Q: What chemical problem does this site pose for an antibody?

A: The target, the pyrroloquinoline quinone biosynthesis peptide chaperone PqqD from Acidianus, presents strands beside helices, with greasy side chains among charged ones. A binder has to cover nonpolar surface while satisfying the polar groups it buries. All structures and outcomes here are computed predictions, with no assay behind them.

Q: The target sequence is: MSFFNIKNKVKLRKEKNGTVLFDIENEKVYVLNSTAEEIINKIKEGKSLEEIIKELKEEYQDPENKIEDDVRKFIDNLREAGILVDSK

The starting antibody Fv, numbered sequentially along each chain, is: VH: EVQLVESGGGLVQPGGSLRLSCAASGFNFEIYAMHWVRQAPGKGLEWVASILSLFDRISYADSVKGRFTISADTSKNTAYLQMNSLRAEDTAVYYCARGTLLDLQKGDDGALDYWGQGTLVTVSS VL: DIQMTQSPSSLSASVGDRVTITCRASQSLKNNGVAWYQQKPGKAPKLLIYSASKLQSGVPSRFSGSRSGTDFTLTISSLQPEDFATYYCQQASSQLHVTFGQGTKVELK

This is the structural model for those sequences.
Amino acid sequence: MSFFNIKNKVKLRKEKNGTVLFDIENEKVYVLNSTAEEIINKIKEGKSLEEIIKELKEEYQDPENKIEDDVRKFIDNLREAGILVDSK
Amino acid sequence: EVQLVESGGGLVQPGGSLRLSCAASGFNFEIYAMHWVRQAPGKGLEWVASILSLFDRISYADSVKGRFTISADTSKNTAYLQMNSLRAEDTAVYYCARGTLLDLQKGDDGALDYWGQGTLVTVSS
Amino acid sequence: DIQMTQSPSSLSASVGDRVTITCRASQSLKNNGVAWYQQKPGKAPKLLIYSASKLQSGVPSRFSGSRSGTDFTLTISSLQPEDFATYYCQQASSQLHVTFGQGTKVELK
Repeated sequence: MSFFNIKNKVKLRKEKNGTVLFDIENEKVYVLNSTAEEIINKIKEGKSLEEIIKELKEEYQDPENKIEDDVRKFIDNLREAGILVDSK
Repeated sequence: EVQLVESGGGLVQPGGSLRLSCAASGFNFEIYAMHWVRQAPGKGLEWVASILSLFDRISYADSVKGRFTISADTSKNTAYLQMNSLRAEDTAVYYCARGTLLDLQKGDDGALDYWGQGTLVTVSS
Repeated sequence: DIQMTQSPSSLSASVGDRVTITCRASQSLKNNGVAWYQQKPGKAPKLLIYSASKLQSGVPSRFSGSRSGTDFTLTISSLQPEDFATYYCQQASSQLHVTFGQGTKVELK
């Protein structure tokens, strides 16, 4: 099972047209779509990568079977940006 | 509605100074990078300086370091470019532009989605 | 710093032609953070394409962008009279540092 923590000094705030992620430590500002926000919220709830993928597949139709790859890519992007670290 | 309005351009002699302003409206000013981009007559676009007010982060092109200072007043939603020790090669239309926020799902995207009308700076004896 | 080398410098074309402009990054980019702009004389640049291939709102679908390695391409599938302009590519290495290509002037043949 793969678990992650969001680094301290990462804040989310609703703005007019979406949610904005503030990476205070790295001094960067990101926009999130609703799917990205949902994944981040599941990480904050302590869910593993496998649980996140499973829950999204149960919630959304995935006729092209892309949910797992999209989640994995997004997690990799968060890790490369320094927003996310592996637990344990 | 996002709007950017430059002002402060004019005629100045070499060695002189000018201060440009970019008045912004229609968005949360402090969270977007603001850029100055210039264009000499008949030439291409040249990036000059940027500021991200939320974190007081500033970057300059090598051609203007030490002579130009970018700043902002977030209470007025206004970015500034103080230009000192002006040279003939600084003659250009100066645009301000807003940088897009980064997008982790689509990759980094530092596009400039809104531009002002530009203000002309002429440095001539 | 990443340099963006744009080609050709100018081209002549007729209404209805397919036009292709290329911008090459001096080193491999980890992402698709390239934008394309249109500029007409006396006007500010207008954003056409962001993230290499995404159309900005209000931009006609005849404009498209693509990437192959370090080469980024703007394509106009059927040139219209209003498309005669100068085009620039642009890369940002962060939210703050910006690099433009030299520009490509598209002229009526």

What does changing VH glutamine 105 to threonine do?

A: The variant scores level with the parent sequence, the best design so far, and is not kept. Gln105, in CDR-H3, hydrogen-bonds to target Asn33 and touches Ala36 and Phe74. Threonine retains only Phe74, suggesting that the hydrogen bond adds little.

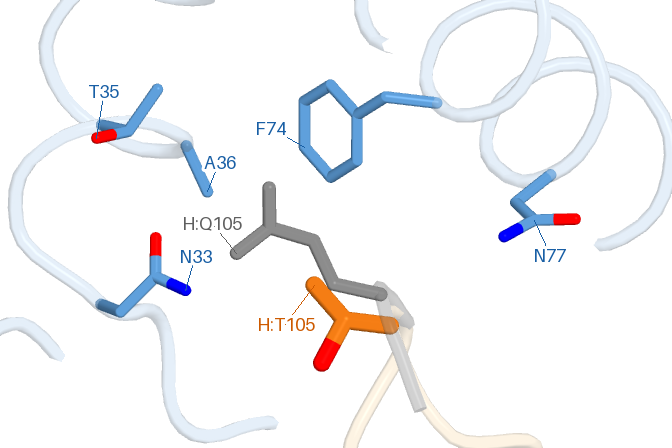
VH glutamine 105 (gray) to threonine (orange), with target residues including Asn33 and Phe74 in blue. In every panel, a dashed line is a polar contact in that particular model; the text goes by what most predictions agree on, which may be fewer bonds.

Q: And VH phenylalanine 55 to lysine, in CDR-H2?

A: The modelled interface deteriorates sharply. Phe55 lies against target Ile24, Glu27, Lys28 and Val29, whereas the lysine variant cannot be placed reliably. A flexible, charged chain probably substitutes poorly for a flat nonpolar ring.

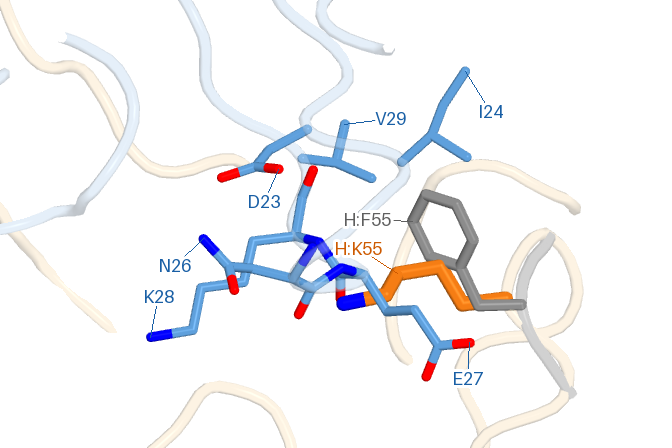
VH phenylalanine 55 to lysine, overlaid on the parent's pose near target Ile24, Glu27 and Val29.

Q: What about VH leucine 104 to glutamate with VL glutamine 95 to phenylalanine?

A: The pair scores far below the parent. VH Leu104 touches target Tyr30 and Phe74, and VL Gln95 hydrogen-bonds to the backbone of target Val29. The variant's pose is uncertain. Burying a charge or removing that bond could each be responsible.

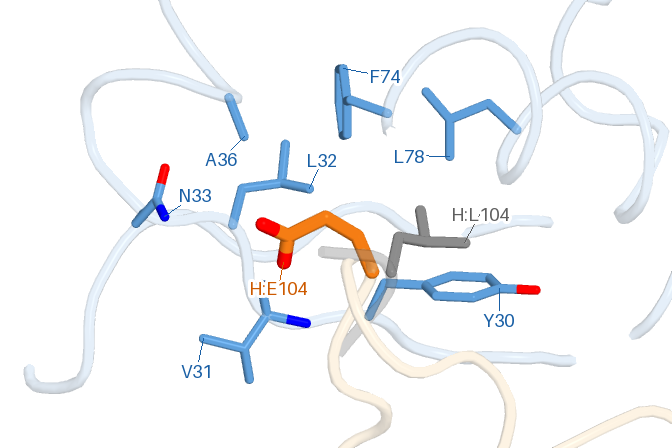
VH leucine 104 to glutamate, near target Tyr30, Leu32 and Phe74.

Q: And VH leucine 102 to proline with VH glutamine 105 to phenylalanine?

A: Together they are predicted to stabilize the complex, and both enter the parent sequence. Pro102 keeps target Tyr30 and the backbone bond to Val31, giving up Lys28 and the bond to Val29. Phe105 replaces hydrogen bonding with a ring against target Asn33, Ala36 and Phe74. This variant cannot apportion the credit.

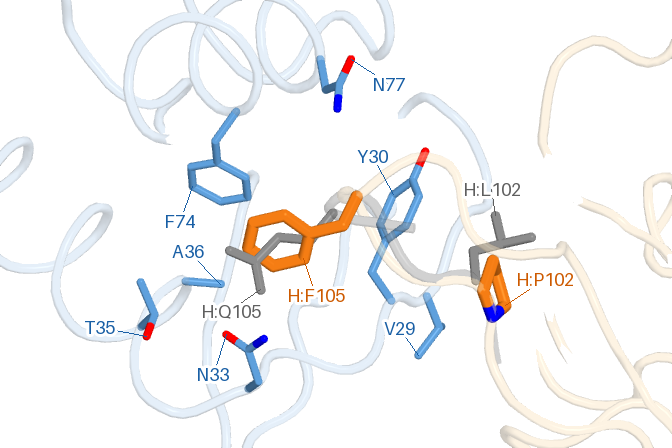
VH leucine 102 to proline and glutamine 105 to phenylalanine, with target Tyr30, Asn33 and Phe74.

Q: How does VH leucine 54 to tyrosine fare?

A: The modelled interface improves, and the change is carried forward. This CDR-H2 residue still touches target Phe22 and now hydrogen-bonds to Lys11, while VH Glu30 gains a salt bridge with target Arg13. A ring with a polar tip plausibly suits this border between nonpolar and charged surface.

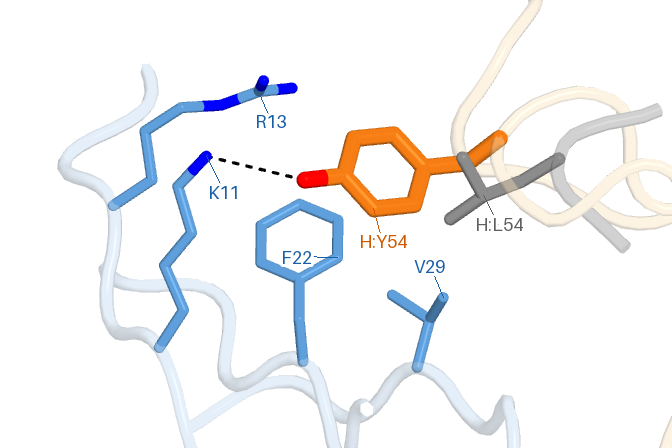
VH leucine 54 to tyrosine, beside target Lys11, Arg13 and Phe22.

Q: What if VH proline 102 goes back to leucine?

A: That scores below the parent. Leucine recovers target Lys28 and the Val29 backbone bond, but VH Leu104 loses target Leu32 and its backbone bond to Val31. Proline therefore helps in its own right, perhaps by restraining the loop.

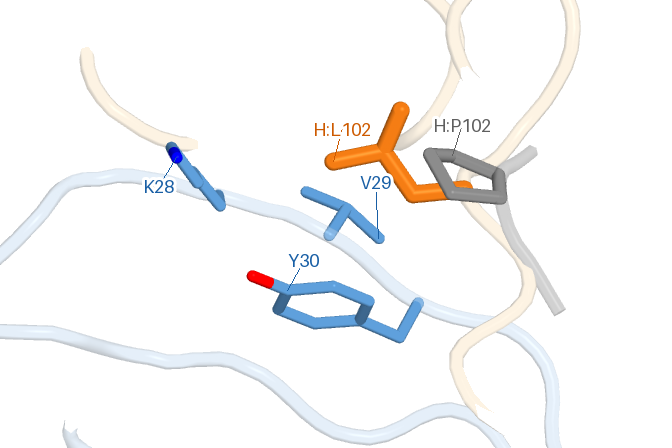
VH proline 102 to leucine, alongside target Lys28, Val29 and Tyr30.

Q: And VH phenylalanine 55 to tryptophan?

A: It is predicted to destabilize the complex. Tryptophan adds a hydrogen bond to the target's Glu27 backbone but loses Phe22, which Phe55 reaches in the current parent. Salt bridges rearrange, and VH Leu52 leaves target Val29, so the larger ring may shift the binder.

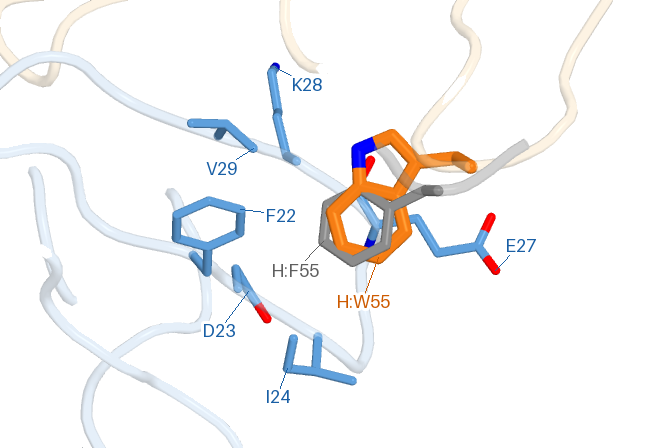
VH phenylalanine 55 to tryptophan, among target Phe22, Ile24, Glu27 and Val29.

Q: What does VH leucine 104 to phenylalanine do?

A: The score is essentially unchanged, and leucine stays. Beyond target Tyr30, Leu32 and Ile83, the ring reaches Leu21, Phe74, Leu78 and Ala81, but the Val31 backbone bond disappears. Fuller packing may just offset that loss.

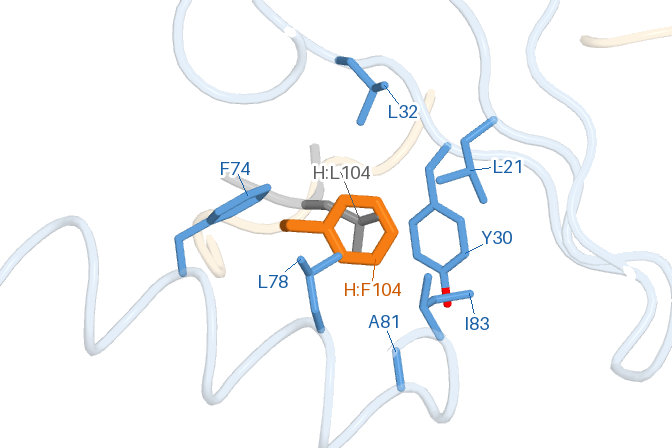
VH leucine 104 to phenylalanine, with target Leu21, Tyr30, Phe74 and Leu78.

Q: And VH proline 102 to glutamine?

A: The modelled interface deteriorates. Both residues touch target Tyr30 and bond to the Val31 backbone, so contacts do not explain it. Greater loop flexibility might.

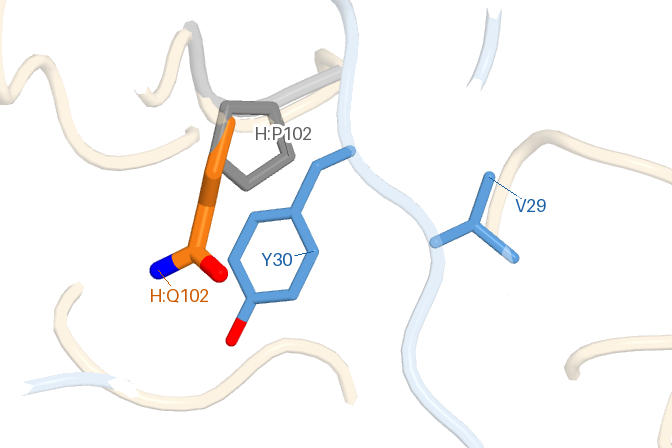
VH proline 102 to glutamine, beside target Val29 and Tyr30.

Q: What about VH leucine 104 to valine?

A: This variant falls far below the parent in score. Valine touches target Tyr30, Phe74 and Leu78, but loses Leu32, Ile83 and the backbone bonds to Val31 and Asn77. A shorter side chain, branched next to the backbone, probably seats the loop differently.

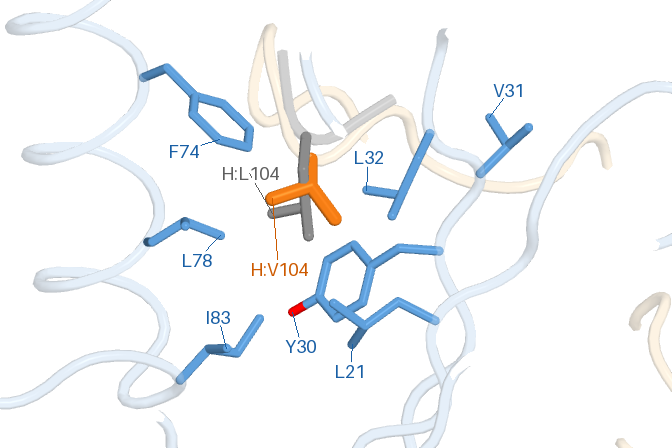
VH leucine 104 to valine, near target Tyr30, Leu32 and Phe74.

Q: And VH leucine 112 to phenylalanine?

A: It scores above the parent and is kept. Neither residue makes persistent contact with the target, and some contacts elsewhere lapse, leaving the gain unexplained. Support for the base of CDR-H3 is one possibility.

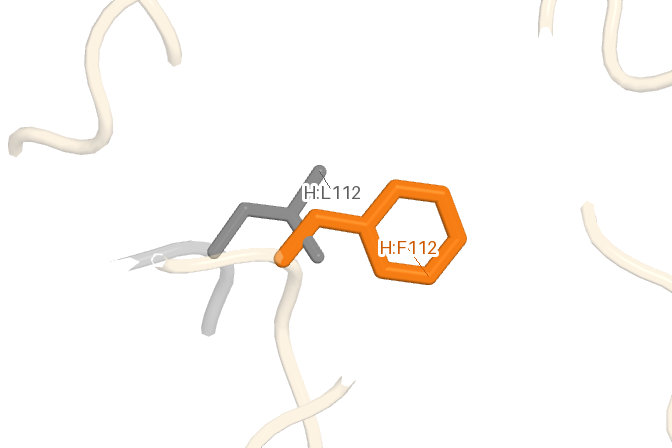
VH leucine 112 to phenylalanine, with no target residue near enough to show.

Q: What follows from VH arginine 57 to serine with VH glycine 107 to aspartate?

A: The pair is predicted to destabilize the complex severely. Arg57 hydrogen-bonds to the target backbone at Asn26 and Glu27, whereas serine bonds only to Glu27. Asp107 loses glycine's glancing contact with target Asn77, and VH Leu104 loses its Val31 bond. Either change could be the cause.

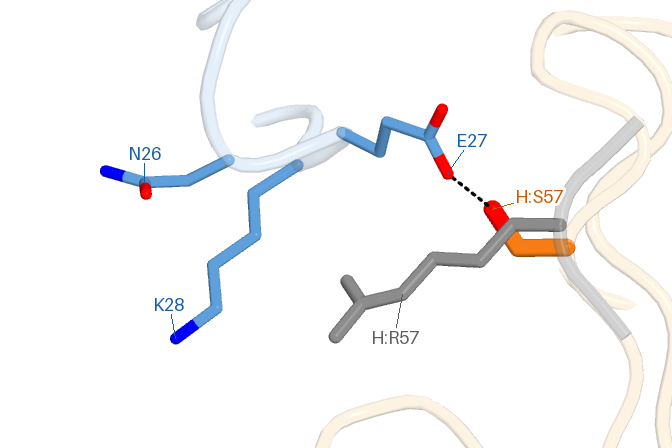
VH arginine 57 to serine, near target Asn26, Glu27 and Lys28.

Q: And VH leucine 104 to lysine?

A: The modelled interface deteriorates greatly. Leucine sits among target Tyr30, Leu32, Phe74 and Leu78, while lysine yields no dependable pose. Stripping water from a charge in this greasy pocket is probably costly.

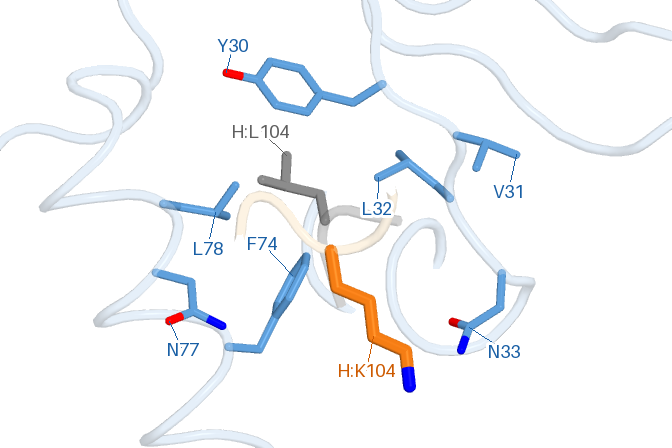
VH leucine 104 to lysine, with target Tyr30, Leu32, Phe74 and Leu78.

Q: How about VH leucine 104 to proline?

A: It scores far below the parent. Proline touches the same pocket residues, but has no backbone NH and loses the bond to target Val31. Unlike phenylalanine, it offers no extra bulk that might compensate.

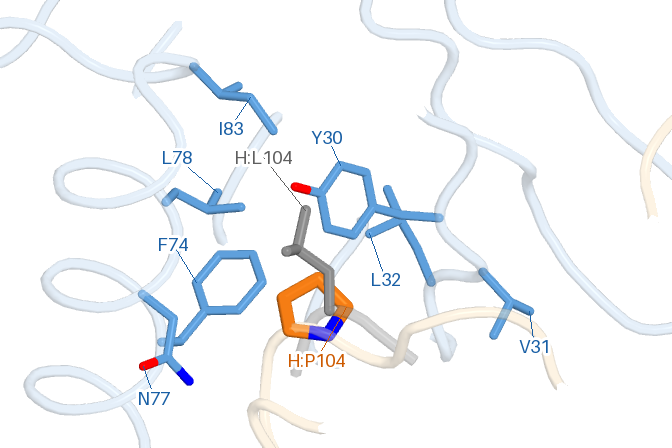
VH leucine 104 to proline, near target Tyr30, Val31 and Phe74.

Q: And VH leucine 104 to glutamine with VH phenylalanine 105 to isoleucine?

A: Strong destabilization is predicted. Gln104 keeps the backbone bonds but leaves the pocket and hydrogen-bonds to target Asn33. Ile105 moves in against target Tyr30, Leu32 and Leu78, abandoning Thr35, Ala36 and Asp70. Filling the pocket this way seems insufficient, though the changes cannot be separated.

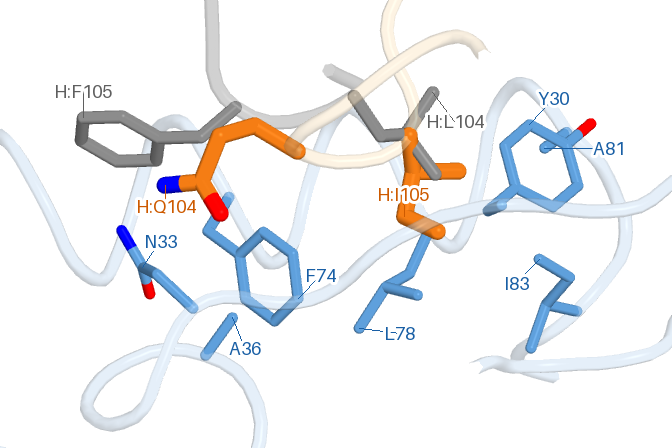
VH leucine 104 to glutamine and phenylalanine 105 to isoleucine, with the parent overlaid on the new pose near target Tyr30, Asn33 and Phe74.

Q: What does VH proline 102 to alanine do?

A: The modelled interface deteriorates markedly. Alanine adds the backbone bond to target Val29, yet VH Leu104 loses target Leu32 and its Val31 bond, as happens with leucine at 102. This fits a role for proline in shaping the loop.

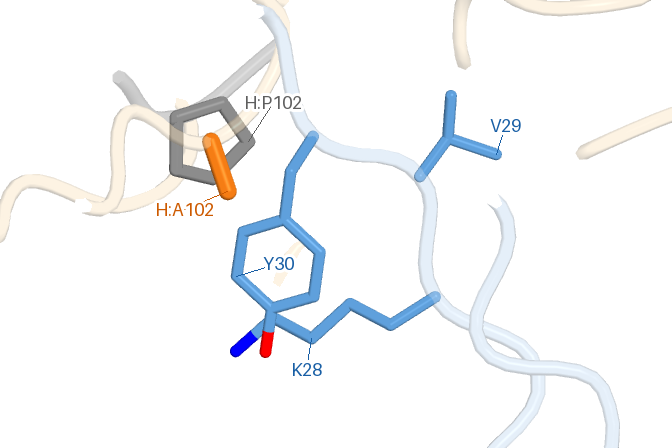
VH proline 102 to alanine, beside target Lys28, Val29 and Tyr30.

Q: And VH asparagine 28 to aspartate, in CDR-H1?

A: It scores about even with the parent and is not kept. Asparagine only grazes target Arg13 and Glu15. Aspartate forms a salt bridge with Arg13 but sits near the like-charged Glu15, so attraction and repulsion may cancel.

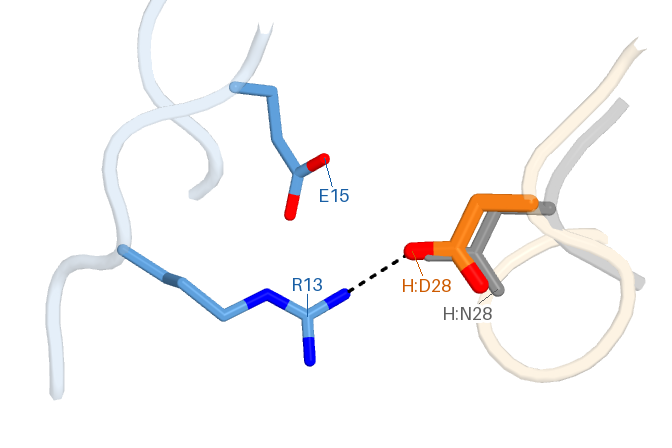
VH asparagine 28 to aspartate, near target Arg13 and Glu15.

Q: What about VH phenylalanine 55 to histidine?

A: The variant scores far below the parent. Histidine retains target Ile24 but loses Phe22, Glu27, Lys28 and Val29. Its smaller, more polar ring seems unable to cover this patch.

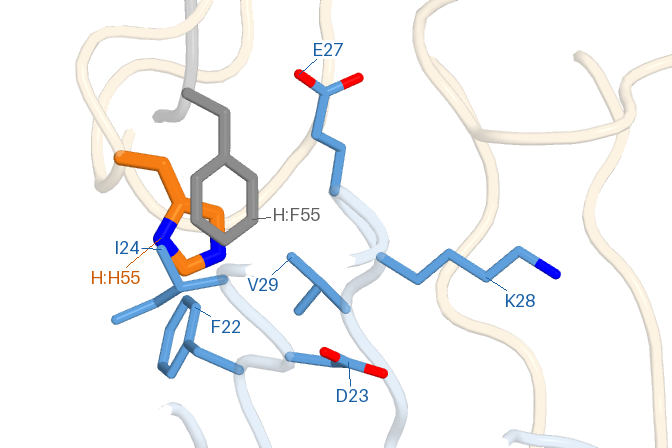
VH phenylalanine 55 to histidine, with target Phe22, Ile24 and Val29.

Q: Which design is best overall?

A: The one carrying VH Tyr54, Pro102, Phe105 and Phe112, with VL unchanged. It scores far above the start, and its interface is confidently modelled.

Its sequence is: VH: EVQLVESGGGLVQPGGSLRLSCAASGFNFEIYAMHWVRQAPGKGLEWVASILSYFDRISYADSVKGRFTISADTSKNTAYLQMNSLRAEDTAVYYCARGTLPDLFKGDDGAFDYWGQGTLVTVSS VL: DIQMTQSPSSLSASVGDRVTITCRASQSLKNNGVAWYQQKPGKAPKLLIYSASKLQSGVPSRFSGSRSGTDFTLTISSLQPEDFATYYCQQASSQLHVTFGQGTKVELK

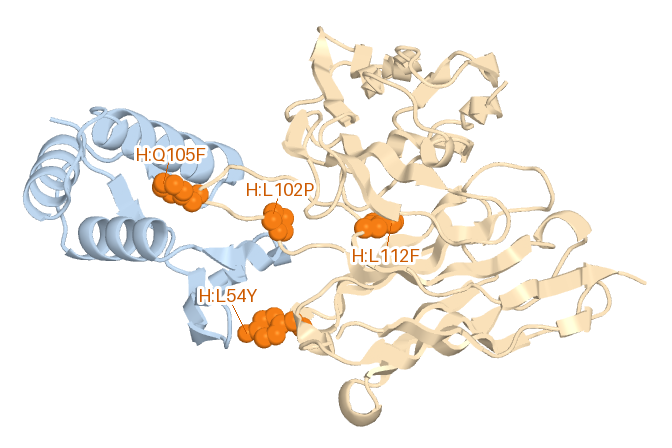
The final complex, with the target pale blue, the binder pale orange and changed side chains as orange spheres.

Q: What does this target want from a binder?

A: The predictions favor a CDR-H3 that bonds to the target's Val31 backbone, with proline at VH 102 and leucine or phenylalanine at VH 104 filling the pocket at target Tyr30, Leu32, Phe74 and Leu78. VH Phe105 covers the adjoining helical surface, though its benefit is never isolated, and VH Phe112 helps without touching the target.

In CDR-H2, they favor tyrosine at VH 54 against target Phe22 and phenylalanine at VH 55 against Ile24 and Val29, with VH Arg57 bonding to the nearby target backbone.

They argue against charge, valine or proline at VH 104, against a polar or larger residue at VH 55, and against replacing VH Pro102. An added hydrogen bond or salt bridge does not by itself ensure better predicted binding.